# Fitting an antibody Fv to an IS66 Orf2-like protein

The target was the IS66 Orf2-like protein from *Chitinophaga*: MLSLAGYNFYLYTHHTDMRMGINGLSAIVRNMMDQDPLNRGVSYLFFNGRRTQVKMLAFEGDGHALYHKRLAQGTFGTPVYD

The starting Fv, numbered sequentially along each chain, was: VH: QVQLVQSGAEVKKPGSSVKVSCKASGGTSSIPAISWVRQAPGQGLEWMGWIFSLIGKTNYAQKFQGRVIITADESSNTAYMELNSLKSEDTAVYYCAKQAVEKPDGVIIIGNFILDIWGQGTMVTVSS VL: DIVLTQTPLSLPVSLGDQASISCRSSQSLVDSDGNTDLHWYLQKPGQSPKLLIYKVSNRASGVPDRFSGSGSGTDFTLKISRVEAEDLGVYFCSQSDQRLRATFGAGTKLELK

Co-folded model of the target and the binder:
């Protein structure tokens, strides 16, 4: 079971293909987000273009865990920038 | 800009519960993270917990684990903090505060604990 | 949990003085990305806290340039170059670690002599 207690969240602002698994998302973390996918205590968040799905990637020290949620109705909100 | 408006002051008896609301206004579509911080009279600030409202994920300070429940209602842009089994030492002003959205440039850091906008505070008095 | 120790607890000043407030952490606050999540808040009498400085040295929107933050590792300082009446109140440092847990220092009360 993925535990997100105590994790910081880094949100990738471009839409992401939800067919991507751990390796593909790790490549985004490294290459597009300029972050370390092995960074403990960080969960990386990825949304599809319709914002109906989210994936969260976290390194737990012994491996990566991937959480995937699809909304039955509605969409995830978009953060407001000022 | 974003404003956080909290529910009014409450007087409670020991053993009861309180639920404080925090409504975001100012035309934003969502606020991804809300923290709750309390301040007993004449004392400093004490962080209680946090909700990442986009996914409903919470994290609580160990002192409050088992007594605090933080929730959010996306449709009304309102967060709630419920504190159960109240004691006289829970008498405090309870604040909600919005975490800053630090950068839009490909990466947004949510759990940075940069609390850029605070509610007005809600006085909760617990007395017999 | 990480402990933040503020000194002094009370800082009497005259208007126009320079003021300096220390925050010391029980552990290094530099995270694995090289960031330091050490922030400063001002709580004026009868008001909610307001963000003053974030990530050691960045002034929040609307904060005058007479406020500056510095430090690294475990030792951090907030300076006010010329204290004005609206600067009076309690200053808190805060930190967050990778567990999304925050702690505050006990506060430093900036007050008139």
């Amino acid at each position: 079971m993925l535990s997100l207690a105590g994790y910081n969240f880094y949100l990738y602002t471009h839409h992401t293909d939800m067919r991507m698994g751990i390796n593909g998302l790790s490549a985004i973390v490294r290459n597009m987000m300029d972050q370390d996918p092995l960074n403990r205590g960080v969960s990386y968040l990825f949304f599809n273009g319709r914002r109906t799905q989210v994936k969260m990637l976290a390194f737990e020290g012994d491996g990566h865990a991937l959480y995937h949620k699809r909304l039955a109705q509605g969409t995830f909100g978009t953060p407001v920038y000022d | 800009q974003v404003q956080l408006v909290q529910s009014g002051a409450e007087v409670k008896k020991p053993g009861s519960s309180v639920k404080v609301s925090c409504k975001a206004s100012g035309g934003t579509s969502s606020i991804p993270a809300i923290s709750w911080v309390r301040q007993a009279p004449g004392q400093g600030l004490e962080w209680m917990g946090w909700i990442f409202s986009l996914i409903g994920k919470t994290n609580y300070a160990q002192k409050f684990q088992g007594r605090v429940i933080i929730t959010a209602d996306e449709s009304s842009n309102t967060a709630y903090m419920e504190l159960n089994s109240l004691k006289s030492e829970d008498t405090a002003v309870y604040y909600c505060a919005k975490q800053a959205v630090e950068k839009p440039d490909g990466v947004i850091i949510i759990g940075n604990f940069i609390l850029d906008i605070w509610g007005q505070g809600t006085m909760v008095t617990v007395s017999s | 949990d990480i402990v933040l120790t503020q000194t002094p607890l009370s800082l009497p000043v005259s208007l126009g003085d320079q003021a300096s407030i220390s925050c010391r952490s029980s552990q290094s606050l530099v995270d694995s990305d090289g960031n330091t999540d050490l922030h400063w808040y001002l709580q004026k009498p009868g008001q909610s806290p307001k963000l003053l400085i974030y990530k050691v040295s960045n002034r929040a929107s609307g904060v005058p340039d007479r406020f500056s933050g510095s430090g690294s590792g475990t030792d951090f300082t907030l300076k006010i170059s010329r204290v004005e009446a609206e600067d009076l109140g309690v200053y808190f440092c805060s930190q967050s670690d990778q567990r999304l847990r925050a702690t505050f220092g006990a506060g430093t009360k900036l007050e008139l002599k």

Nothing was tested at the bench; all structures and binding effects were a model's predictions.

## CDR-H3 and the neighbouring VH loops

The first trial, VH Gly106Asn in CDR-H3, was predicted to strengthen binding. Glycine had offered only backbone hydrogen bonds to target Thr13. Asparagine kept these, lay against target Tyr12 and His14, and hydrogen-bonded to His14 and the Met32 backbone. Its short amide side chain apparently reached polar partners that glycine could not. This design became the baseline, the running best against which new swaps were judged.

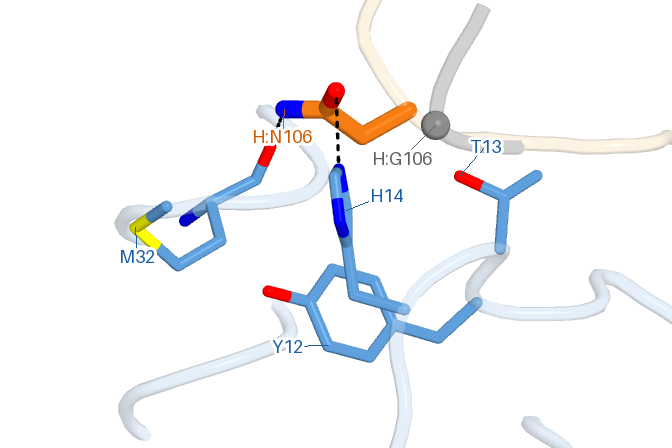
VH Gly106Asn, with the old residue gray, the new one orange, and target Tyr12, Thr13, His14 and Met32 blue. The close-ups each come from a single predicted structure, whose polar contacts are dashed; the text follows the consensus of the predictions, so the two can differ.

In CDR-H1, VH Ser29Trp left predicted binding about the same and was not kept. Serine had grazed target Thr78 and Val80, whereas tryptophan rested on Val80. Any benefit may have been offset by lost packing elsewhere, notably around target Phe9.

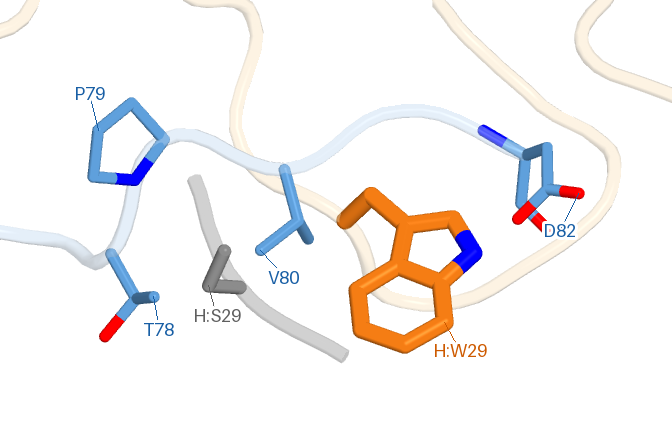
VH Ser29Trp beside target Thr78, Pro79 and Val80.

Pairing VH Phe52Tyr in CDR-H2 with VH Ile108Phe in CDR-H3 made no clear predicted difference, so the baseline stood. Tyrosine retained target Phe9 but lost Leu45. The new phenylalanine preserved the backbone hydrogen bond to target Leu11 and packing with Thr13, Pro79 and Tyr81, although it no longer packed against Leu11.

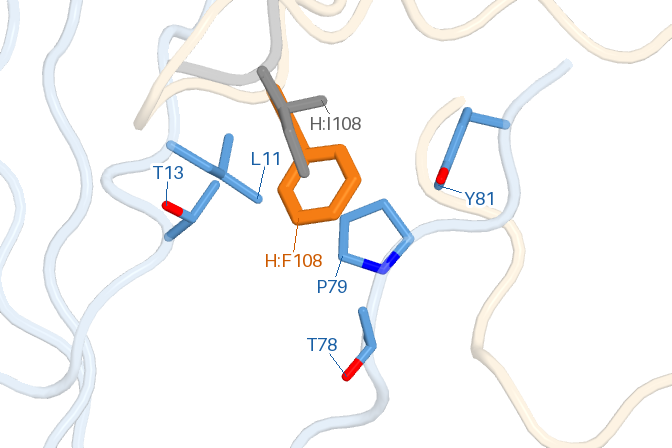
VH Ile108Phe among target Leu11, Thr13, Pro79 and Tyr81.

VH Pro32Asp in CDR-H1, combined with the reversion VH Asn106Gly, was expected to hurt and was dropped. Proline had leaned on target Pro79 and Val80, a nonpolar patch that the charged aspartate scarcely reached. Glycine surrendered the contacts with target Tyr12, His14 and Met32. Either swap could have contributed.

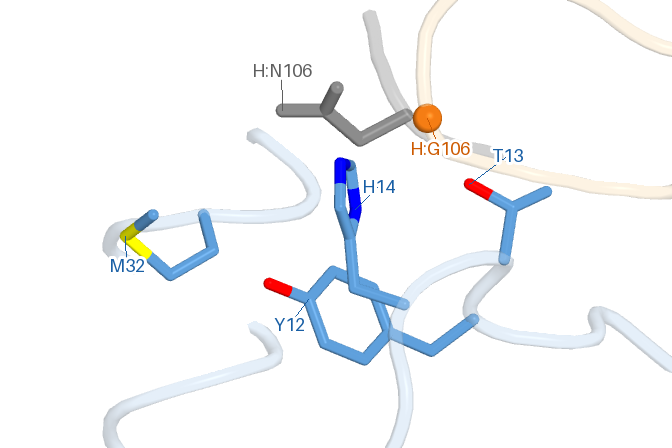
VH Asn106Gly beside target Tyr12, Thr13, His14 and Met32.

The next trial, VH Ser29Arg, brought neither a predicted gain nor a loss and was set aside. Arginine found no lasting partner to replace serine's glancing contact with target Thr78 and Val80. As with tryptophan, the result suggested a tolerant position at the rim.

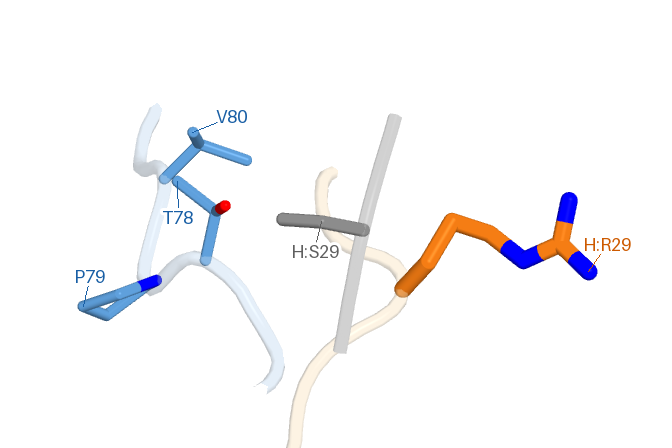
VH Ser29Arg near target Thr78, Pro79 and Val80.

Combining VH Asn106Gly with VH Ile109Tyr, both in CDR-H3, produced a large predicted loss, and neither was kept. Isoleucine had sat against target Tyr10, and asparagine against target Tyr12 and His14. The variant could not be placed reliably on the target, so no new contacts were available to explain the result.

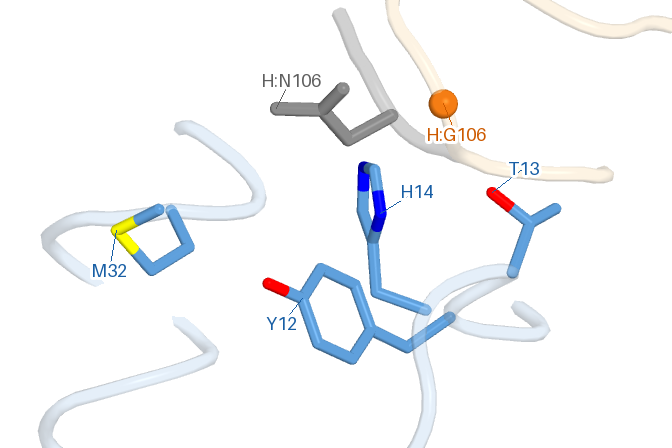
VH Asn106Gly with target Tyr12, Thr13, His14 and Met32.

A design carrying VH Leu54Arg in CDR-H2 and VH Asn106Ser was predicted to bind more weakly and was discarded. Arginine kept leucine's packing with target Phe47 and Gly77 and added a backbone hydrogen bond to Gly77, but lost Phe76. Serine preserved the links to target Tyr12, Thr13 and Met32 yet seemed too short to reach His14. These losses may have outweighed the contacts gained.

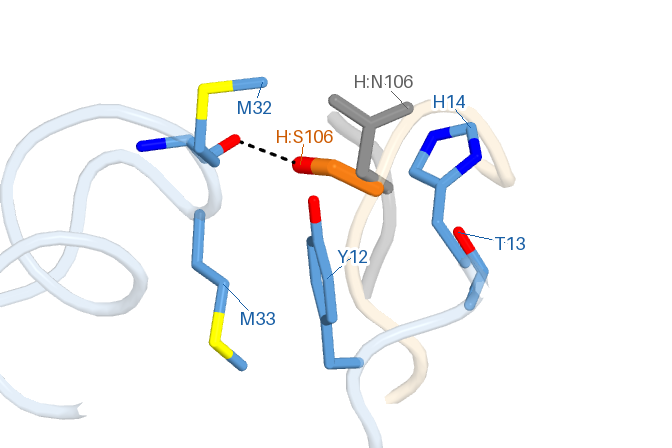
VH Asn106Ser beside target Tyr12, Thr13, His14 and Met32.

## The CDR-H3 strand and the surrounding rim

VH Ile108Leu with VL Arg99Lys in CDR-L3 was predicted to be neutral, leaving the baseline in place. Leucine reproduced isoleucine's contacts with target Leu11, Thr13, Pro79 and Tyr81, while lysine, like arginine, only skimmed target Gly6. The backbone pairing at VH position 108 seemed to accommodate several hydrophobic shapes.

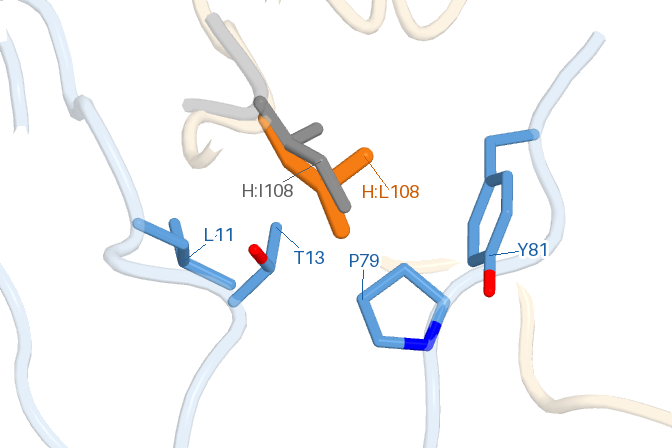
VH Ile108Leu among target Leu11, Thr13, Pro79 and Tyr81.

With VH Lys103Ile in CDR-H3 and VL Ser32Tyr in CDR-L1, predicted binding hardly moved, and neither swap was adopted. Isoleucine met target Tyr81 as lysine had, suggesting that a hydrocarbon surface sufficed there. Tyrosine stayed at the fringe, brushing target Asn39 and Gly41 where serine had brushed Asn39 and Arg40.

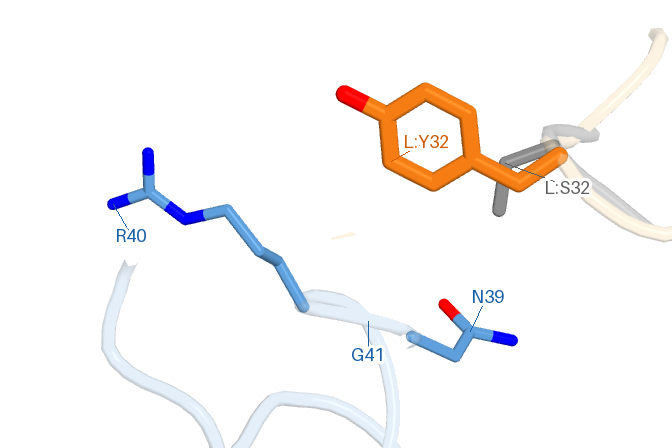
VL Ser32Tyr near target Asn39, Arg40 and Gly41.

The CDR-H3 swaps VH Val107His and VH Ile109Leu were together predicted to weaken binding and were rejected. Both positions still touched target Tyr10, and histidine also kept valine's contact with target Met33. Nearby, however, VH Asn106 stopped packing against target His14. Beta-branched residues favor an extended backbone, so replacing them may have unsettled the strand.

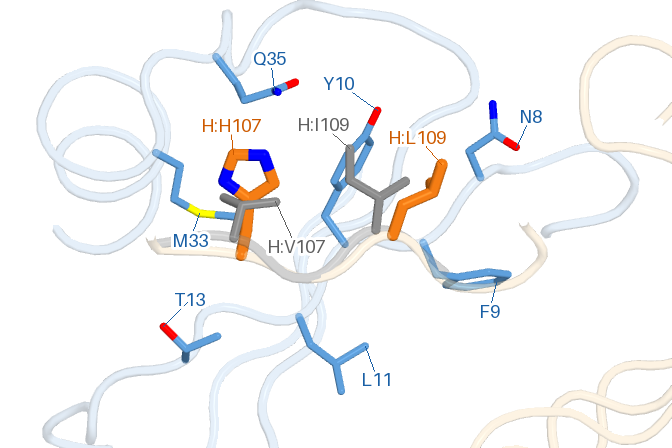
VH Val107His and VH Ile109Leu beside target Phe9, Tyr10, Leu11 and Met33.

VH Ser30Thr in CDR-H1 and VL Asp37Leu in CDR-L1 gave a predicted gain, and both entered the baseline. Serine had hovered along the target loop from Gly77 to Val80; threonine, with its extra methyl group, settled against Gly77. VL position 37 had no stable target contact before or after, and some packing with target Phe9 and Leu11 disappeared elsewhere. The gain could have come from threonine's fit or, indirectly, from removing the aspartate.

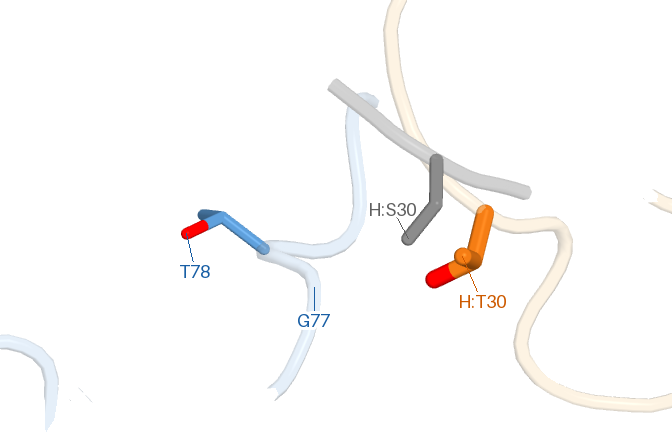
VH Ser30Thr beside target Gly77 and Thr78.

## Around target Phe9

Introducing VH Pro32Val and VH Phe52Trp was expected to hurt, so the baseline was retained. Valine touched target Pro79 as proline had, while tryptophan held target Phe9 but not Leu45. The neutral trial with tyrosine had also lost Leu45, so tryptophan's bulk or the loss of proline's rigidity seemed a likelier cause.

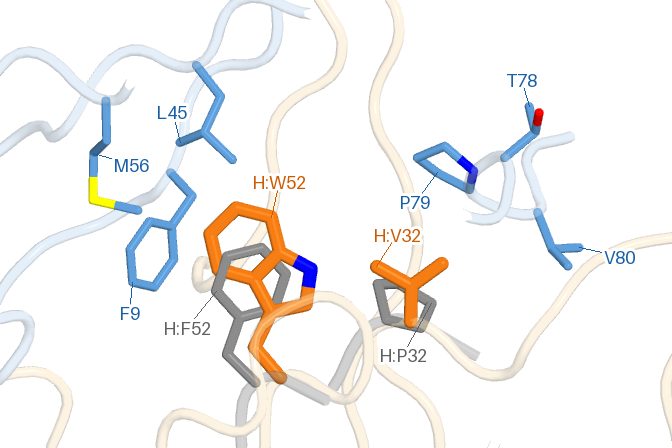
VH Phe52Trp and VH Pro32Val with target Phe9, Leu45 and Pro79.

With VH Ile109Tyr and VH Asn112Leu in CDR-H3, the Fv was predicted to bind far more weakly, and the pair was dropped. Tyrosine kept target Tyr10 and also reached Asn8. Leucine, whose side chain cannot hydrogen-bond, traded asparagine's bond to target Asn8 for packing against Phe9. Meanwhile VH Ile55 and VH Lys57 left target Phe9, and VH Asn106 left target Tyr12. Both trials containing VH Tyr109 had fared very poorly, suggesting crowding, although neither isolated it.

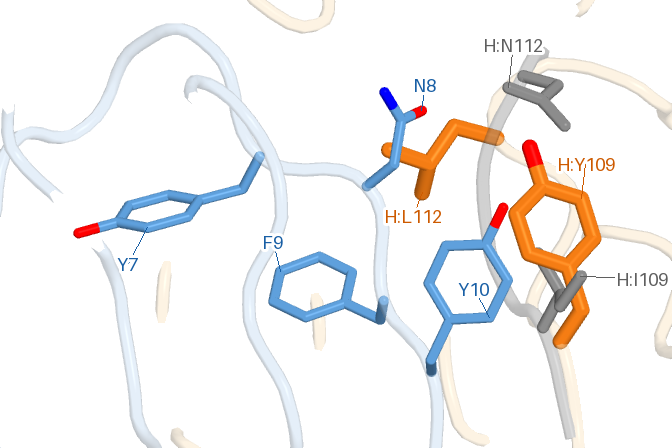
VH Ile109Tyr and VH Asn112Leu along target Tyr7, Asn8, Phe9 and Tyr10.

## The VL loops

VL Asp33Asn in CDR-L1 and VL Ser96Pro in CDR-L3 were jointly expected to help, and they joined the baseline. Aspartate had hydrogen-bonded to target Tyr10 and Asn39. Asparagine instead lay against target Gln35 and bonded to it and to the Asp36 backbone, while VL Ser32 gained packing with target Asn39. A neutral amide that can donate hydrogen bonds may have suited this acidic neighbour better. Like the serine it replaced, proline made no persistent target contact, though it might have stiffened its loop.

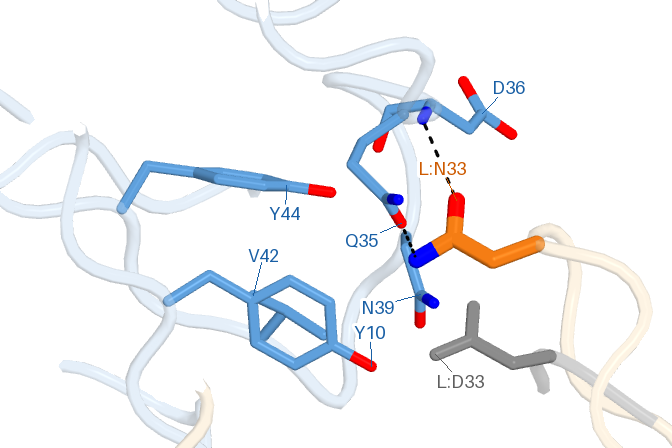
VL Asp33Asn among target Tyr10, Gln35, Asp36 and Asn39.

VL Ser32Gly had no appreciable predicted effect and was not carried forward. Glycine gave up serine's hydrogen bonds to target Asp36 and Asn39, keeping only a faint contact with Asn39. Those bonds may have been worth little more than the bonds to water they replaced.

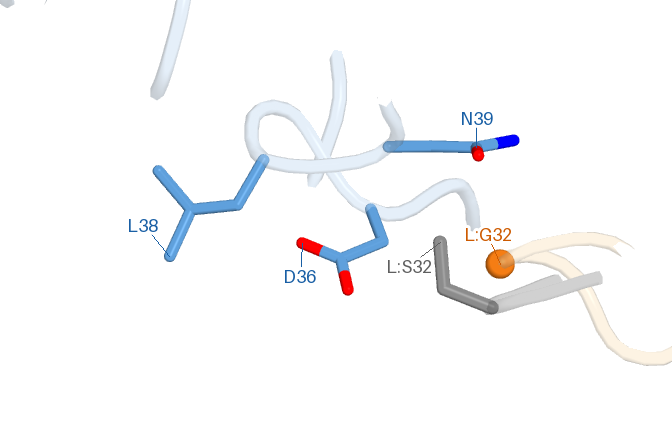
VL Ser32Gly beside target Asp36, Leu38 and Asn39.

## The target's C-terminal tail and the VH loops

On its own, VH Val101Arg in CDR-H3 was predicted to weaken binding greatly and was rejected. Valine had rested on target Tyr81. Arginine kept that contact, added Val80 and hydrogen-bonded to the backbone of target Pro79 and Val80. However, VH Trp50 lost target Tyr7, VH Ile110 lost target Pro79, and VH Asn112 lost its backbone bond to target Asn8. Accommodating the long, charged side chain apparently disturbed the wider interface.

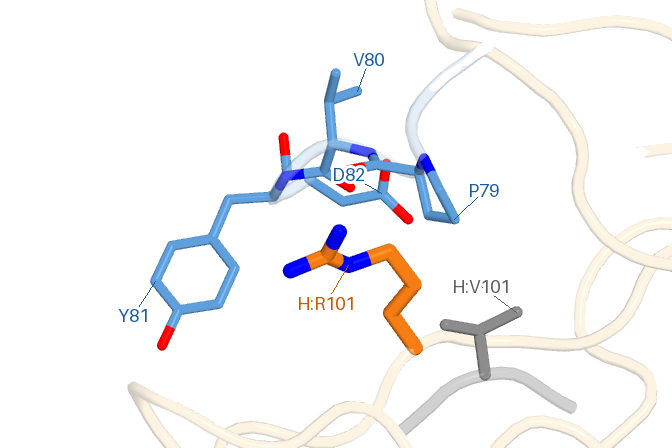
VH Val101Arg beside target Pro79, Val80 and Tyr81.

In CDR-H2, VH Phe52Ile with VH Lys57Tyr led to a predicted loss, leaving the baseline unchanged. Isoleucine kept target Phe9 but not Leu45. Tyrosine met target Ala5 and Phe9, where lysine had only grazed Met56. This new packing seemingly failed to compensate, as contacts with target Tyr7, Asn39 and Pro79 also lapsed elsewhere.

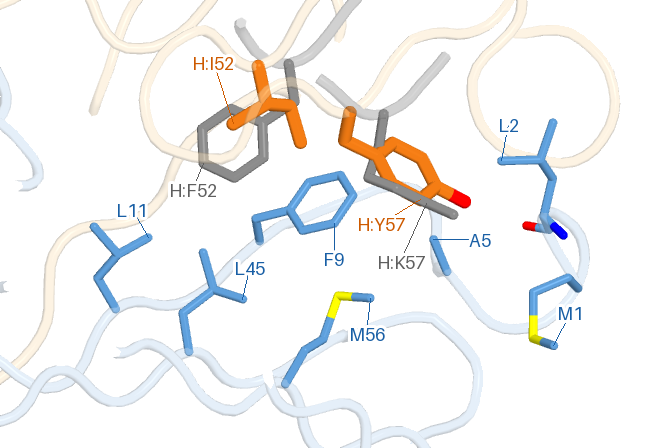
VH Lys57Tyr and VH Phe52Ile with target Ala5, Phe9, Leu45 and Met56.

VH Lys103Glu together with VH Asn106Gly was expected to hurt severely and was discarded. Glycine again forfeited target Tyr12, His14 and Met32, while glutamate still lay against target Tyr81. The charge reversal may have added a penalty, but the contacts did not explain the size of the loss.

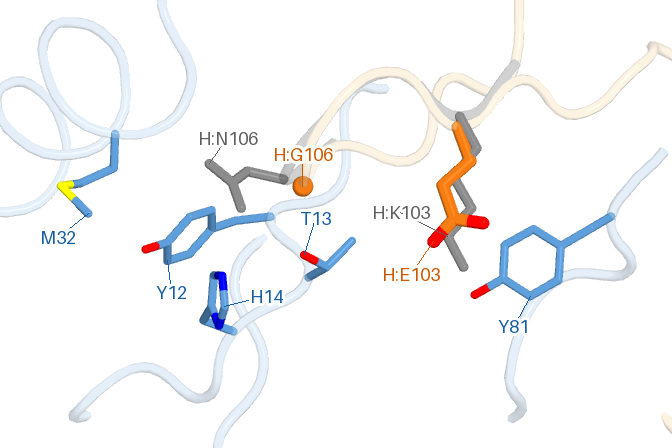
VH Asn106Gly and VH Lys103Glu with target Tyr12, His14, Met32 and Tyr81.

## The whole interface

The best design carried VH Ser30Thr, VH Gly106Asn, VL Asp33Asn, VL Asp37Leu and VL Ser96Pro. It was predicted to bind far more tightly than the starting Fv, with moderate confidence in the modelled interface.

Its sequence was: VH: QVQLVQSGAEVKKPGSSVKVSCKASGGTSTIPAISWVRQAPGQGLEWMGWIFSLIGKTNYAQKFQGRVIITADESSNTAYMELNSLKSEDTAVYYCAKQAVEKPDNVIIIGNFILDIWGQGTMVTVSS VL: DIVLTQTPLSLPVSLGDQASISCRSSQSLVDSNGNTLLHWYLQKPGQSPKLLIYKVSNRASGVPDRFSGSGSGTDFTLKISRVEAEDLGVYFCSQPDQRLRATFGAGTKLELK

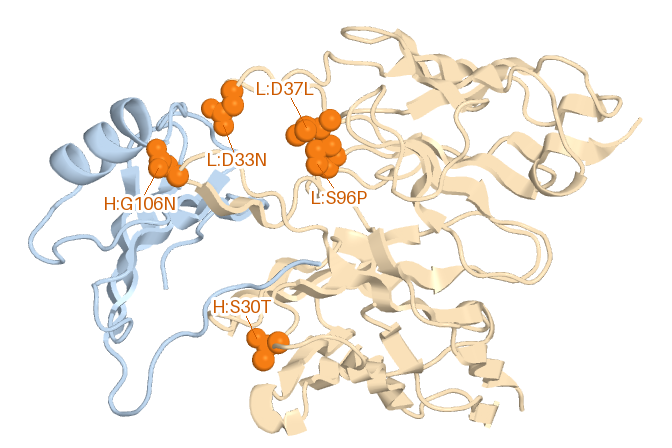
The final complex, with the target pale blue, the binder pale orange and side chains that differ from the start as orange spheres.

The predictions favored a CDR-H3 strand whose backbone paired with target Phe9, Leu11 and Thr13. The clearest preference was for VH Asn106, whose amide reached target His14 and the Met32 backbone. Beside it, the favored designs kept beta-branched VH Val107 and VH Ile109 over target Tyr10, hydrophobic residues at VH positions 108 and 110, and VH Asn112 bonded to target Asn8.

Around that strand, they favored nonpolar packing: VH Trp50, VH Phe52 and VH Ile55 on target Phe9, and VH Pro32, VH Leu54 and VH Val101 along the target's tail. A neutral amide at VL position 33 and threonine at VH position 30 also appeared useful, though each arrived with another swap.

The predictions argued against glycine at VH position 106 and arginine at VH position 101. Paired swaps also cast doubt on tyrosine at VH position 109 and on tryptophan or isoleucine at VH position 52. Larger side chains at the rim, at VH position 29 or VL position 32, offered no predicted advantage.